Redesigning a minibinder for a nuclear transport factor 2 family protein

The binder covers a surface of proline-containing loops, the end of a helix and some neighbouring strands on its target, a nuclear transport factor 2 family protein from Niveispirillum. It is a minibinder of 63 residues, with three helices and a short C-terminal tail. All structures and outcomes here reflect a computer's prediction of the interface, not laboratory measurements.

Target sequence: MEISAIEKLCITQECTNLINLYSALNDAGEYDRLVGLFTEDGTFARPSRPDDILTGRETILQAFQARPPRKTVHVVSNIMVTIESGIAAKARSIITLYSAAPESQIAASPIMVGHFTDEIVKQGGTWLFASRRGMIDFQYGG

Starting binder: SKLMTKEEVEKLIEEMRESLSKDPKKAKAYAKYVMEQRKAGRLTKEDYIELYEVILEFAEQEI

Here is the predicted structure of the unmutated complex.
Amino acid sequence: MEISAIEKLCITQECTNLINLYSALNDAGEYDRLVGLFTEDGTFARPSRPDDILTGRETILQAFQARPPRKTVHVVSNIMVTIESGIAAKARSIITLYSAAPESQIAASPIMVGHFTDEIVKQGGTWLFASRRGMIDFQYGG
Amino acid sequence: SKLMTKEEVEKLIEEMRESLSKDPKKAKAYAKYVMEQRKAGRLTKEDYIELYEVILEFAEQEI
């Protein structure tokens, strides 16, 4: 039942990589790859609608595809991983969103600050989101 | 002669704010429309950015 110190470091790093990859794929508009970071029946709640739970990769994909094109930079910070077992973890992270019109070099107001609460599981040797729930905390500007 | 006038741009801004405040899901359709007008040469860069920032205002609740 003991998880070694090395295994704990590996689990923490895998969860951190997953969280950072989500934001990178989101910024790149690579939504097919982004939903592949979730389990088949994984859930996602948009930060603007934290109680509207989207279930399954196709439903989540459609939500991302419904967004207008935009130039974004998601800055992830304060990642805290809590290891539940060798195959399960929880995480919390802060997310700050900077957006701009496609031809602009100036971030639009407001800048959004929020957080994600995550449940992450290991399936087939890969760590995936079983649940990712966002919440907007506040905005700067606007 | 192809460019929208300042009056047309201001009217569109007002219409978008009204429509998007009631139905933010229209943001993608407005983005497509505004991008098409930019591609067609009907918007200066400055007017395009201004219109697009209205769209982003309503879409920025989506982190």

Each trial alters the template, meaning the best design so far, and is compared with it. Changed residues are always the binder's, and target residues are identified as such.

Trial 1. M35->Q and R38->Y, both in helix 2, leave predicted affinity about the same. M35 rests on target P69, which glutamine only grazes. R38 forms a salt bridge with target E103, while tyrosine finds no lasting partner. A new hydrogen bond from binder Y48 to the backbone of target P102 may offset these losses. The starting design remains the template.

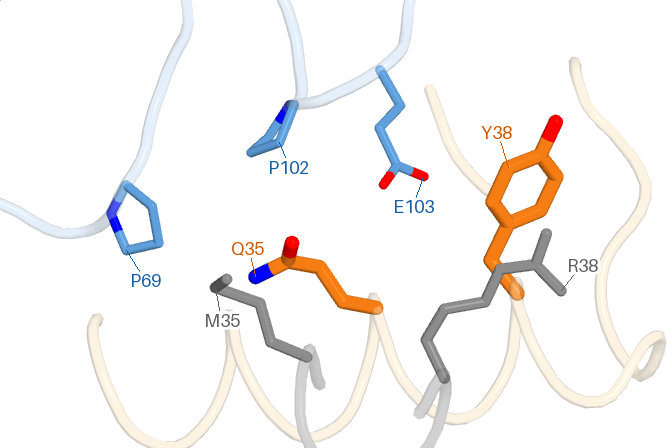
M35->Q and R38->Y near target P69, P102 and E103, with old side chains gray, new ones orange and target residues blue. Dashes in these pictures mark polar contacts in a single prediction; the text follows the consensus of the predictions, so the two can differ.

Trial 2. With E53->Q in helix 3 and Q61->L in the tail, predicted affinity holds steady. E53 hardly reaches target A108, whereas glutamine lies against target A108 and S109 and hydrogen-bonds to the latter's backbone. Position 61 only brushes target S48 either way. Losses elsewhere, including the salt bridge from binder R38, may cancel the gain. Neither change is kept.

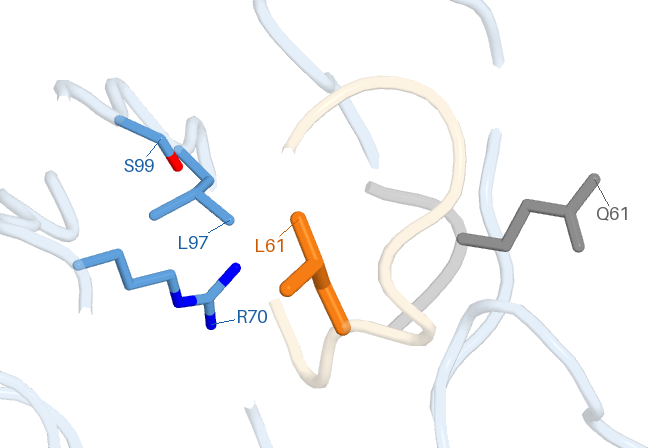
Q61->L near target R70, L97 and S99, with the old binder laid onto the new pose.

Trial 3. Y48->F and Y52->M, both in helix 3, are predicted to boost binding. Phenylalanine keeps the contact with target E103 and adds target P102. Methionine retains only target P102, giving up tyrosine's packing on target P69 and A101 and its hydrogen bond to the P69 backbone. Meanwhile, binder L56 gains a backbone hydrogen bond to target R70. Less polar side chains may settle better against this proline-rich surface, though neither change is tested alone. This design becomes the template.

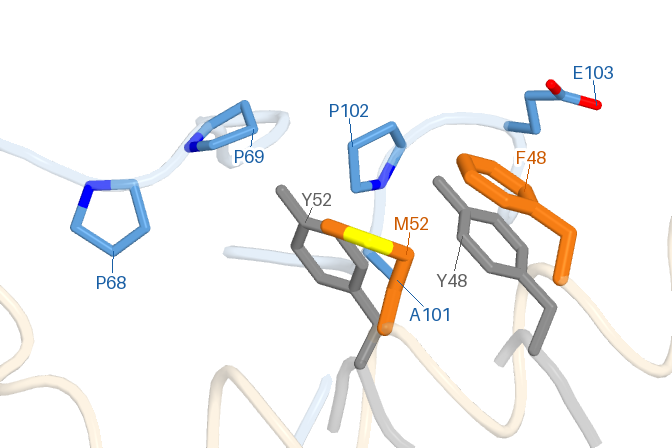
Y48->F and Y52->M beside target P68, P69, A101, P102 and E103.

Trial 4. After F48->I in helix 3 and E62->L in the tail, predicted affinity falls sharply. In the template, F48 lies on target P102 and E103, and E62 on target R67. The variant has no reliable docked position, so its contacts cannot be read. Isoleucine may lack the ring's reach, or leucine may suit the polar surroundings poorly. Both are discarded.

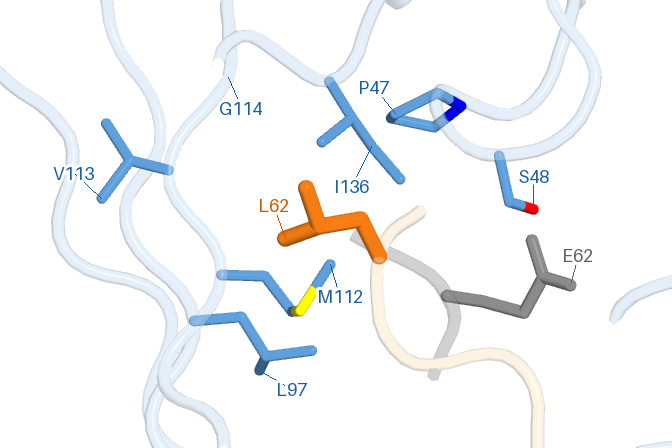
E62->L with target P47, S48, L97, M112 and I136.

Trial 5. F48->Y and L56->F in helix 3, with E60->K in the tail, are predicted to diminish binding greatly, and the binder's placement becomes uncertain. Tyrosine is the original residue at 48, so suspicion leans toward the other changes. L56 fits against target P68, R70 and A101, where a ring may be too bulky. E60 forms a salt bridge with target R49, which lysine would be expected to repel. The template stands.

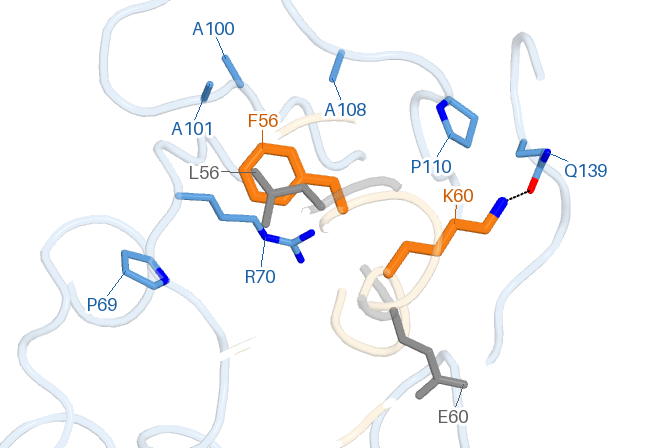
L56->F and E60->K near target P69, R70, A100, A101, A108 and P110.

Trial 6. K28->A in helix 2 and E62->D in the tail make little difference to predicted affinity. Alanine gives up lysine's hydrogen bond to the backbone of target Q65 and most of its contact with target A66. The shorter acid at 62 leaves target R67 to touch target R46 and hydrogen-bond to target S48. Both changes appear tolerated, but neither is adopted.

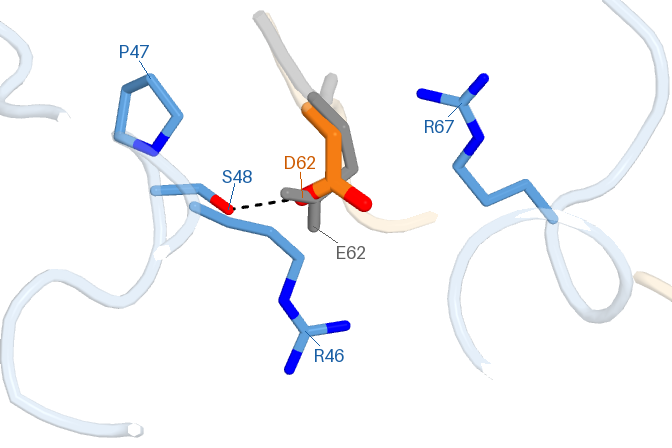
E62->D among target R46, P47, S48 and R67.

Trial 7. The changes are R38->Y in helix 2, L56->I in helix 3 and I63->Y at the tail's tip, and predicted affinity decreases. Y38 touches target E103 but cannot form a salt bridge. I56 loses target P68 and the backbone hydrogen bond to target R70, while adding target A100 and A108. Y63 keeps target P47 and L97 and reaches H74, but loses target I95, M112 and F116. Since R38->Y is part of a neutral pair in trial 1, the poorer fit probably lies at 56 or 63. The template is unchanged.

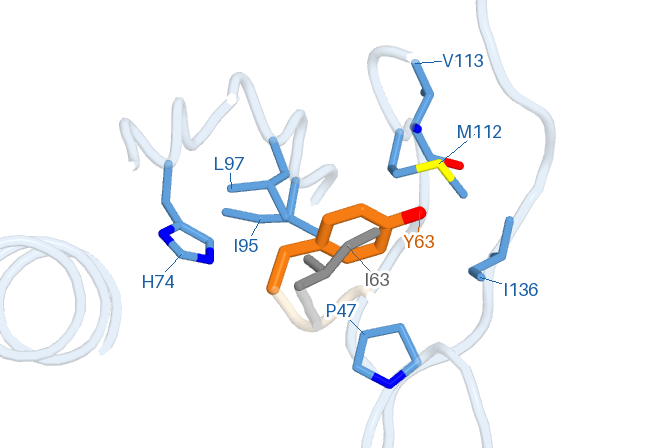
I63->Y beside target P47, H74, I95, L97 and M112.

Trial 8. E53->N in helix 3 and E60->P in the tail leave predicted affinity essentially level. Position 53 skims target A101 before and after. Proline gives up the salt bridge to target R49, and its backbone instead accepts a hydrogen bond from target R70. That salt bridge therefore looks dispensable. The changes are not carried forward.

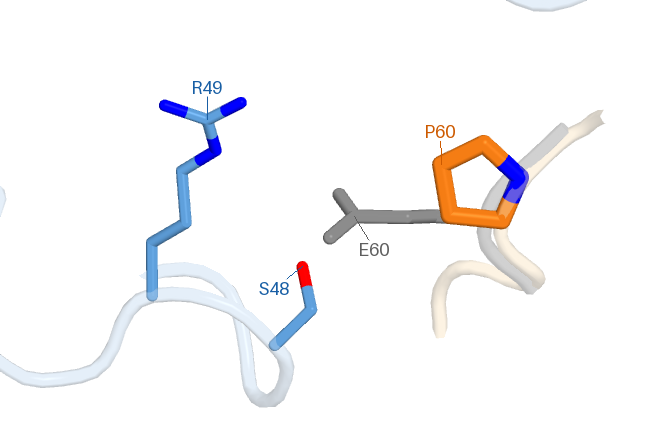
E60->P near target S48 and R49.

Trial 9. For K25->E and K28->A in helix 2, predicted affinity is about unchanged. Position 25 has no persistent target contact with either charge. Alanine at 28 again loses the hydrogen bond to target Q65 and only brushes target A66 and P68. Together with trial 6, this suggests that lysine's contacts contribute little. The template stays.

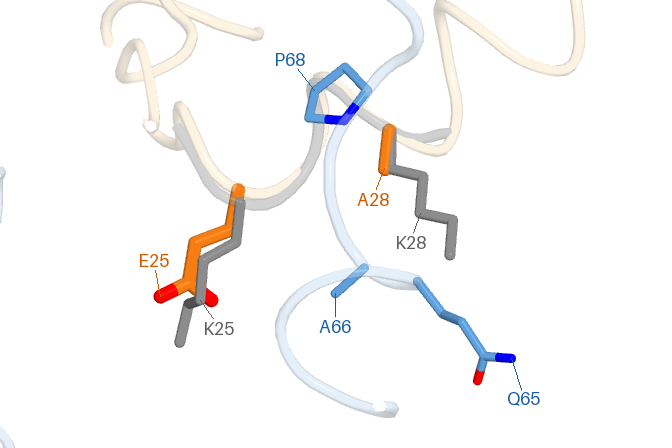
K25->E and K28->A near target Q65, A66 and P68.

Trial 10. With M16->I in helix 1 and E60->I in the tail, predicted affinity rises substantially. Position 16 stays clear of the target. I60 trades the salt bridge to target R49 for packing against target S99, A108 and P110, and binder A27, K28 and I55 close onto target P68. Binder L56 and Q61 give up hydrogen bonds to target R70 and S99, respectively. Covering a largely nonpolar patch with isoleucine is the likeliest explanation, although I16 could help through the binder's own fold. This is the new template.

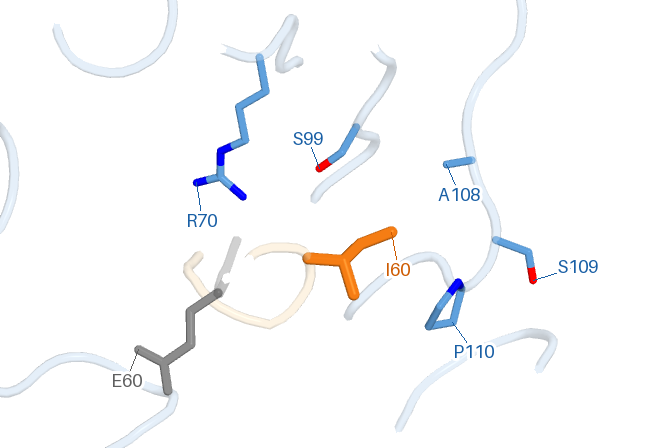
E60->I near target R70, S99, A108, S109 and P110, with the old binder laid onto the new pose.

Trial 11. L56->G in helix 3 and I60->T in the tail bring a steep decrease in predicted affinity. L56 lies against target R70, S99 and A100, contacts that vanish with glycine, which may also weaken the helix. Threonine leaves isoleucine's patch and merely grazes target S48. Binder A27 and I55 also lose target P68, suggesting that the trimmed side chains help seat the whole binder. Both changes are dropped.

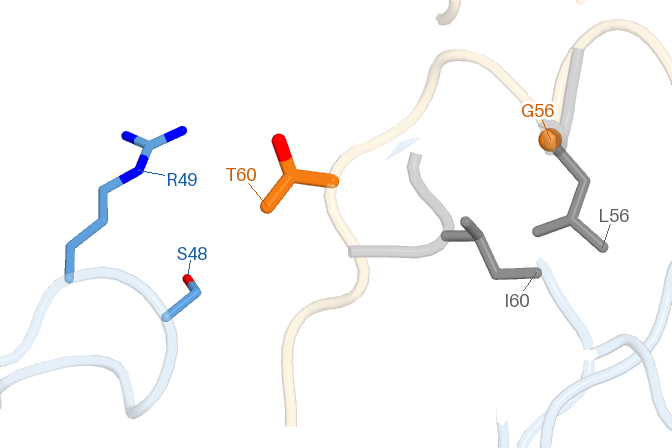
L56->G and I60->T with target S48 and R49, the old binder laid onto the new pose.

Trial 12. K28->R and A31->E in helix 2 are predicted to diminish binding severely, leaving no dependable model of the complex. K28 contacts target Q65, A66 and P68, while A31 sits directly on target P69. A larger, charged side chain plausibly has no room against that proline, though arginine may share the blame. The template is retained.

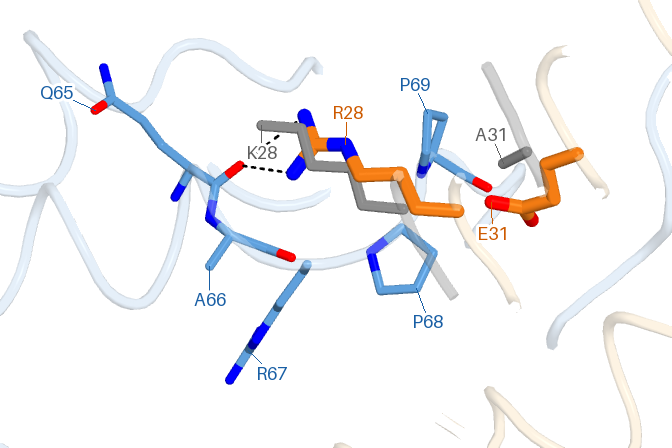
K28->R and A31->E along target Q65, A66, R67, P68 and P69.

Trial 13. On making E53->W and L56->F in helix 3, predicted affinity falls a long way, and the binder cannot be placed with confidence. E53 only skirts target A101 and S104, whereas L56 nestles against target R70, S99 and A100. Large rings may crowd these loops. Phenylalanine at 56 also features in trial 5, which raises suspicion without isolating it. Neither change is kept.

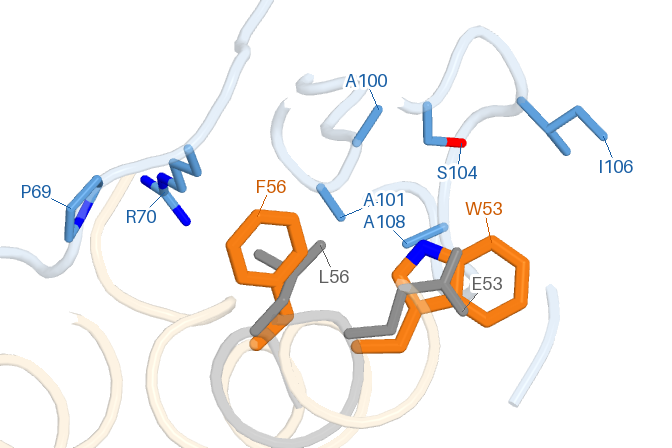
E53->W and L56->F near target R70, A100, A101, S104 and A108.

Trial 14. K28->E in helix 2, with Q61->I and I63->Q in the tail, makes predicted affinity decrease markedly and leaves the docking unresolved. In the template, K28 hydrogen-bonds to the backbone of target Q65, Q61 lies on target M112, and I63 fits among target P47, I95, L97 and M112. A polar amide in that hydrophobic cluster is a plausible cause, but the changes cannot be separated. The template carries on.

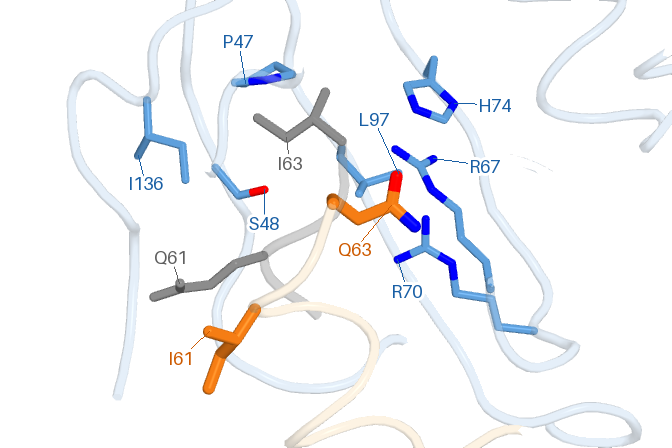
Q61->I and I63->Q near target P47, R67, H74, L97 and I136, with the variant laid onto the earlier design's pose.

Trial 15. The set K45->H in helix 3, I60->K and E62->F in the tail is predicted to diminish binding strongly, with no trustworthy pose. The template's K45 touches target E103, and I60 covers target S99, A108 and P110. E62 hydrogen-bonds to target S48, lies on target R67 and bonds through its backbone to target R70. Lysine would bring charge to a largely nonpolar patch, and phenylalanine has no side-chain hydrogen bond to offer the serine. Either could matter, as could histidine. All are set aside.

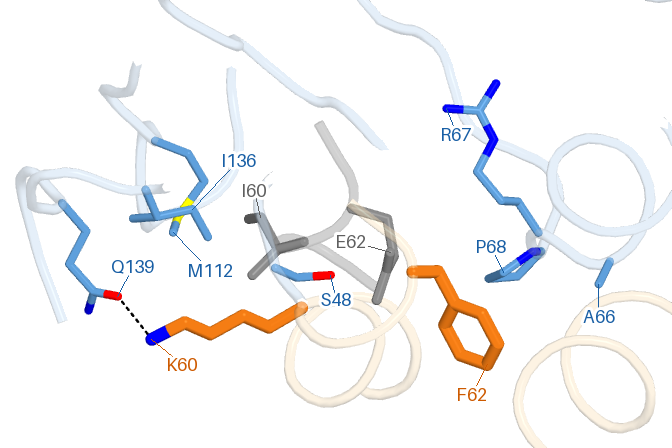
I60->K and E62->F with target S48, R67, P68, M112 and I136.

Trial 16. Following M35->Q and R38->Q in helix 2, predicted affinity stays much the same. Q35 loosens the contact with target P69, and Q38 replaces the salt bridge to target E103 with a hydrogen bond. As in trial 1, neither methionine nor arginine seems essential here. The template does not change.

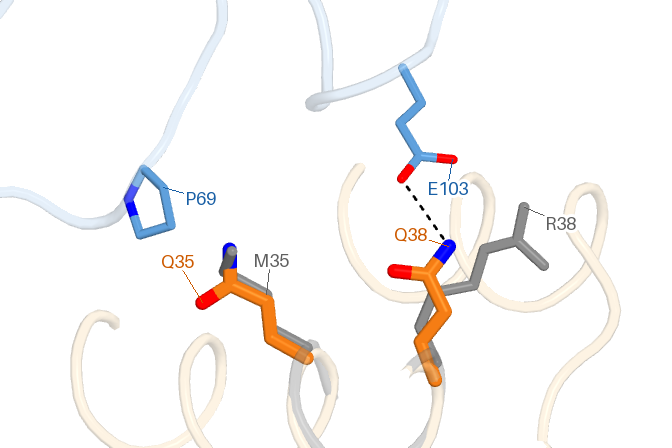
M35->Q and R38->Q beside target P69 and E103.

Trial 17. With A31->G in helix 2, E57->Q in helix 3 and E62->D in the tail, predicted affinity increases. Glycine barely meets target P69, while binder M52 gains contact with target P69 and A101, perhaps using the freed space. E57 has no stable partner, but glutamine, whose amide can donate a hydrogen bond, bonds to the backbone of target S109. D62 lets go of target R67 yet keeps the bonds to target S48 and R70. Because E62->D is part of a neutral pair in trial 6, the other changes are likelier contributors, though none is isolated. This design becomes the template.

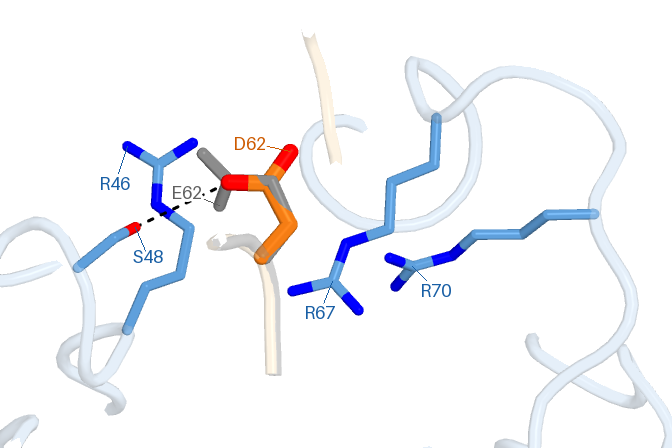
E62->D among target R46, S48, R67 and R70.

The design from trial 17 is the best overall, carrying M16->I, A31->G, Y48->F, Y52->M, E57->Q, E60->I and E62->D. Its interface is modelled with confidence, and its predicted affinity is far above that of the start.

Final binder: SKLMTKEEVEKLIEEIRESLSKDPKKAKAYGKYVMEQRKAGRLTKEDFIELMEVILQFAIQDI

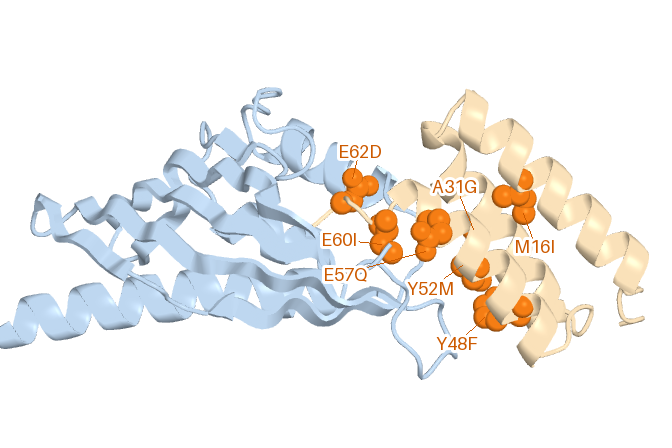
The whole final complex, with the target pale blue, the binder pale orange and side chains that differ from the start as orange spheres.

For this target, the predictions favor nonpolar side chains that fit closely against its proline-rich loops. That means binder F48 and M52 around target P102, L56 against target R70, S99 and A100, and I60 on target A108 and P110. Isoleucine at binder position 63 suits the hydrophobic cluster of target P47, I95, L97 and M112. Binder A27, I55 and A59 cover target P68, and position 31 appears best kept small beside target P69.

The favored polar contacts are an amide at binder 57 for the backbone of target S109 and an acid at binder 62 for target S48. Binder positions 25, 35 and 38 tolerate the substitutions tried, and 28 tolerates alanine. The predictions argue against glycine or aromatic bulk at binder 56, lysine or threonine at 60, a large charged residue at 31, hydrophobic residues at 62, and glutamine or tyrosine at 63. Each warning comes from changes made in combination, so it marks a likely risk rather than an isolated cause.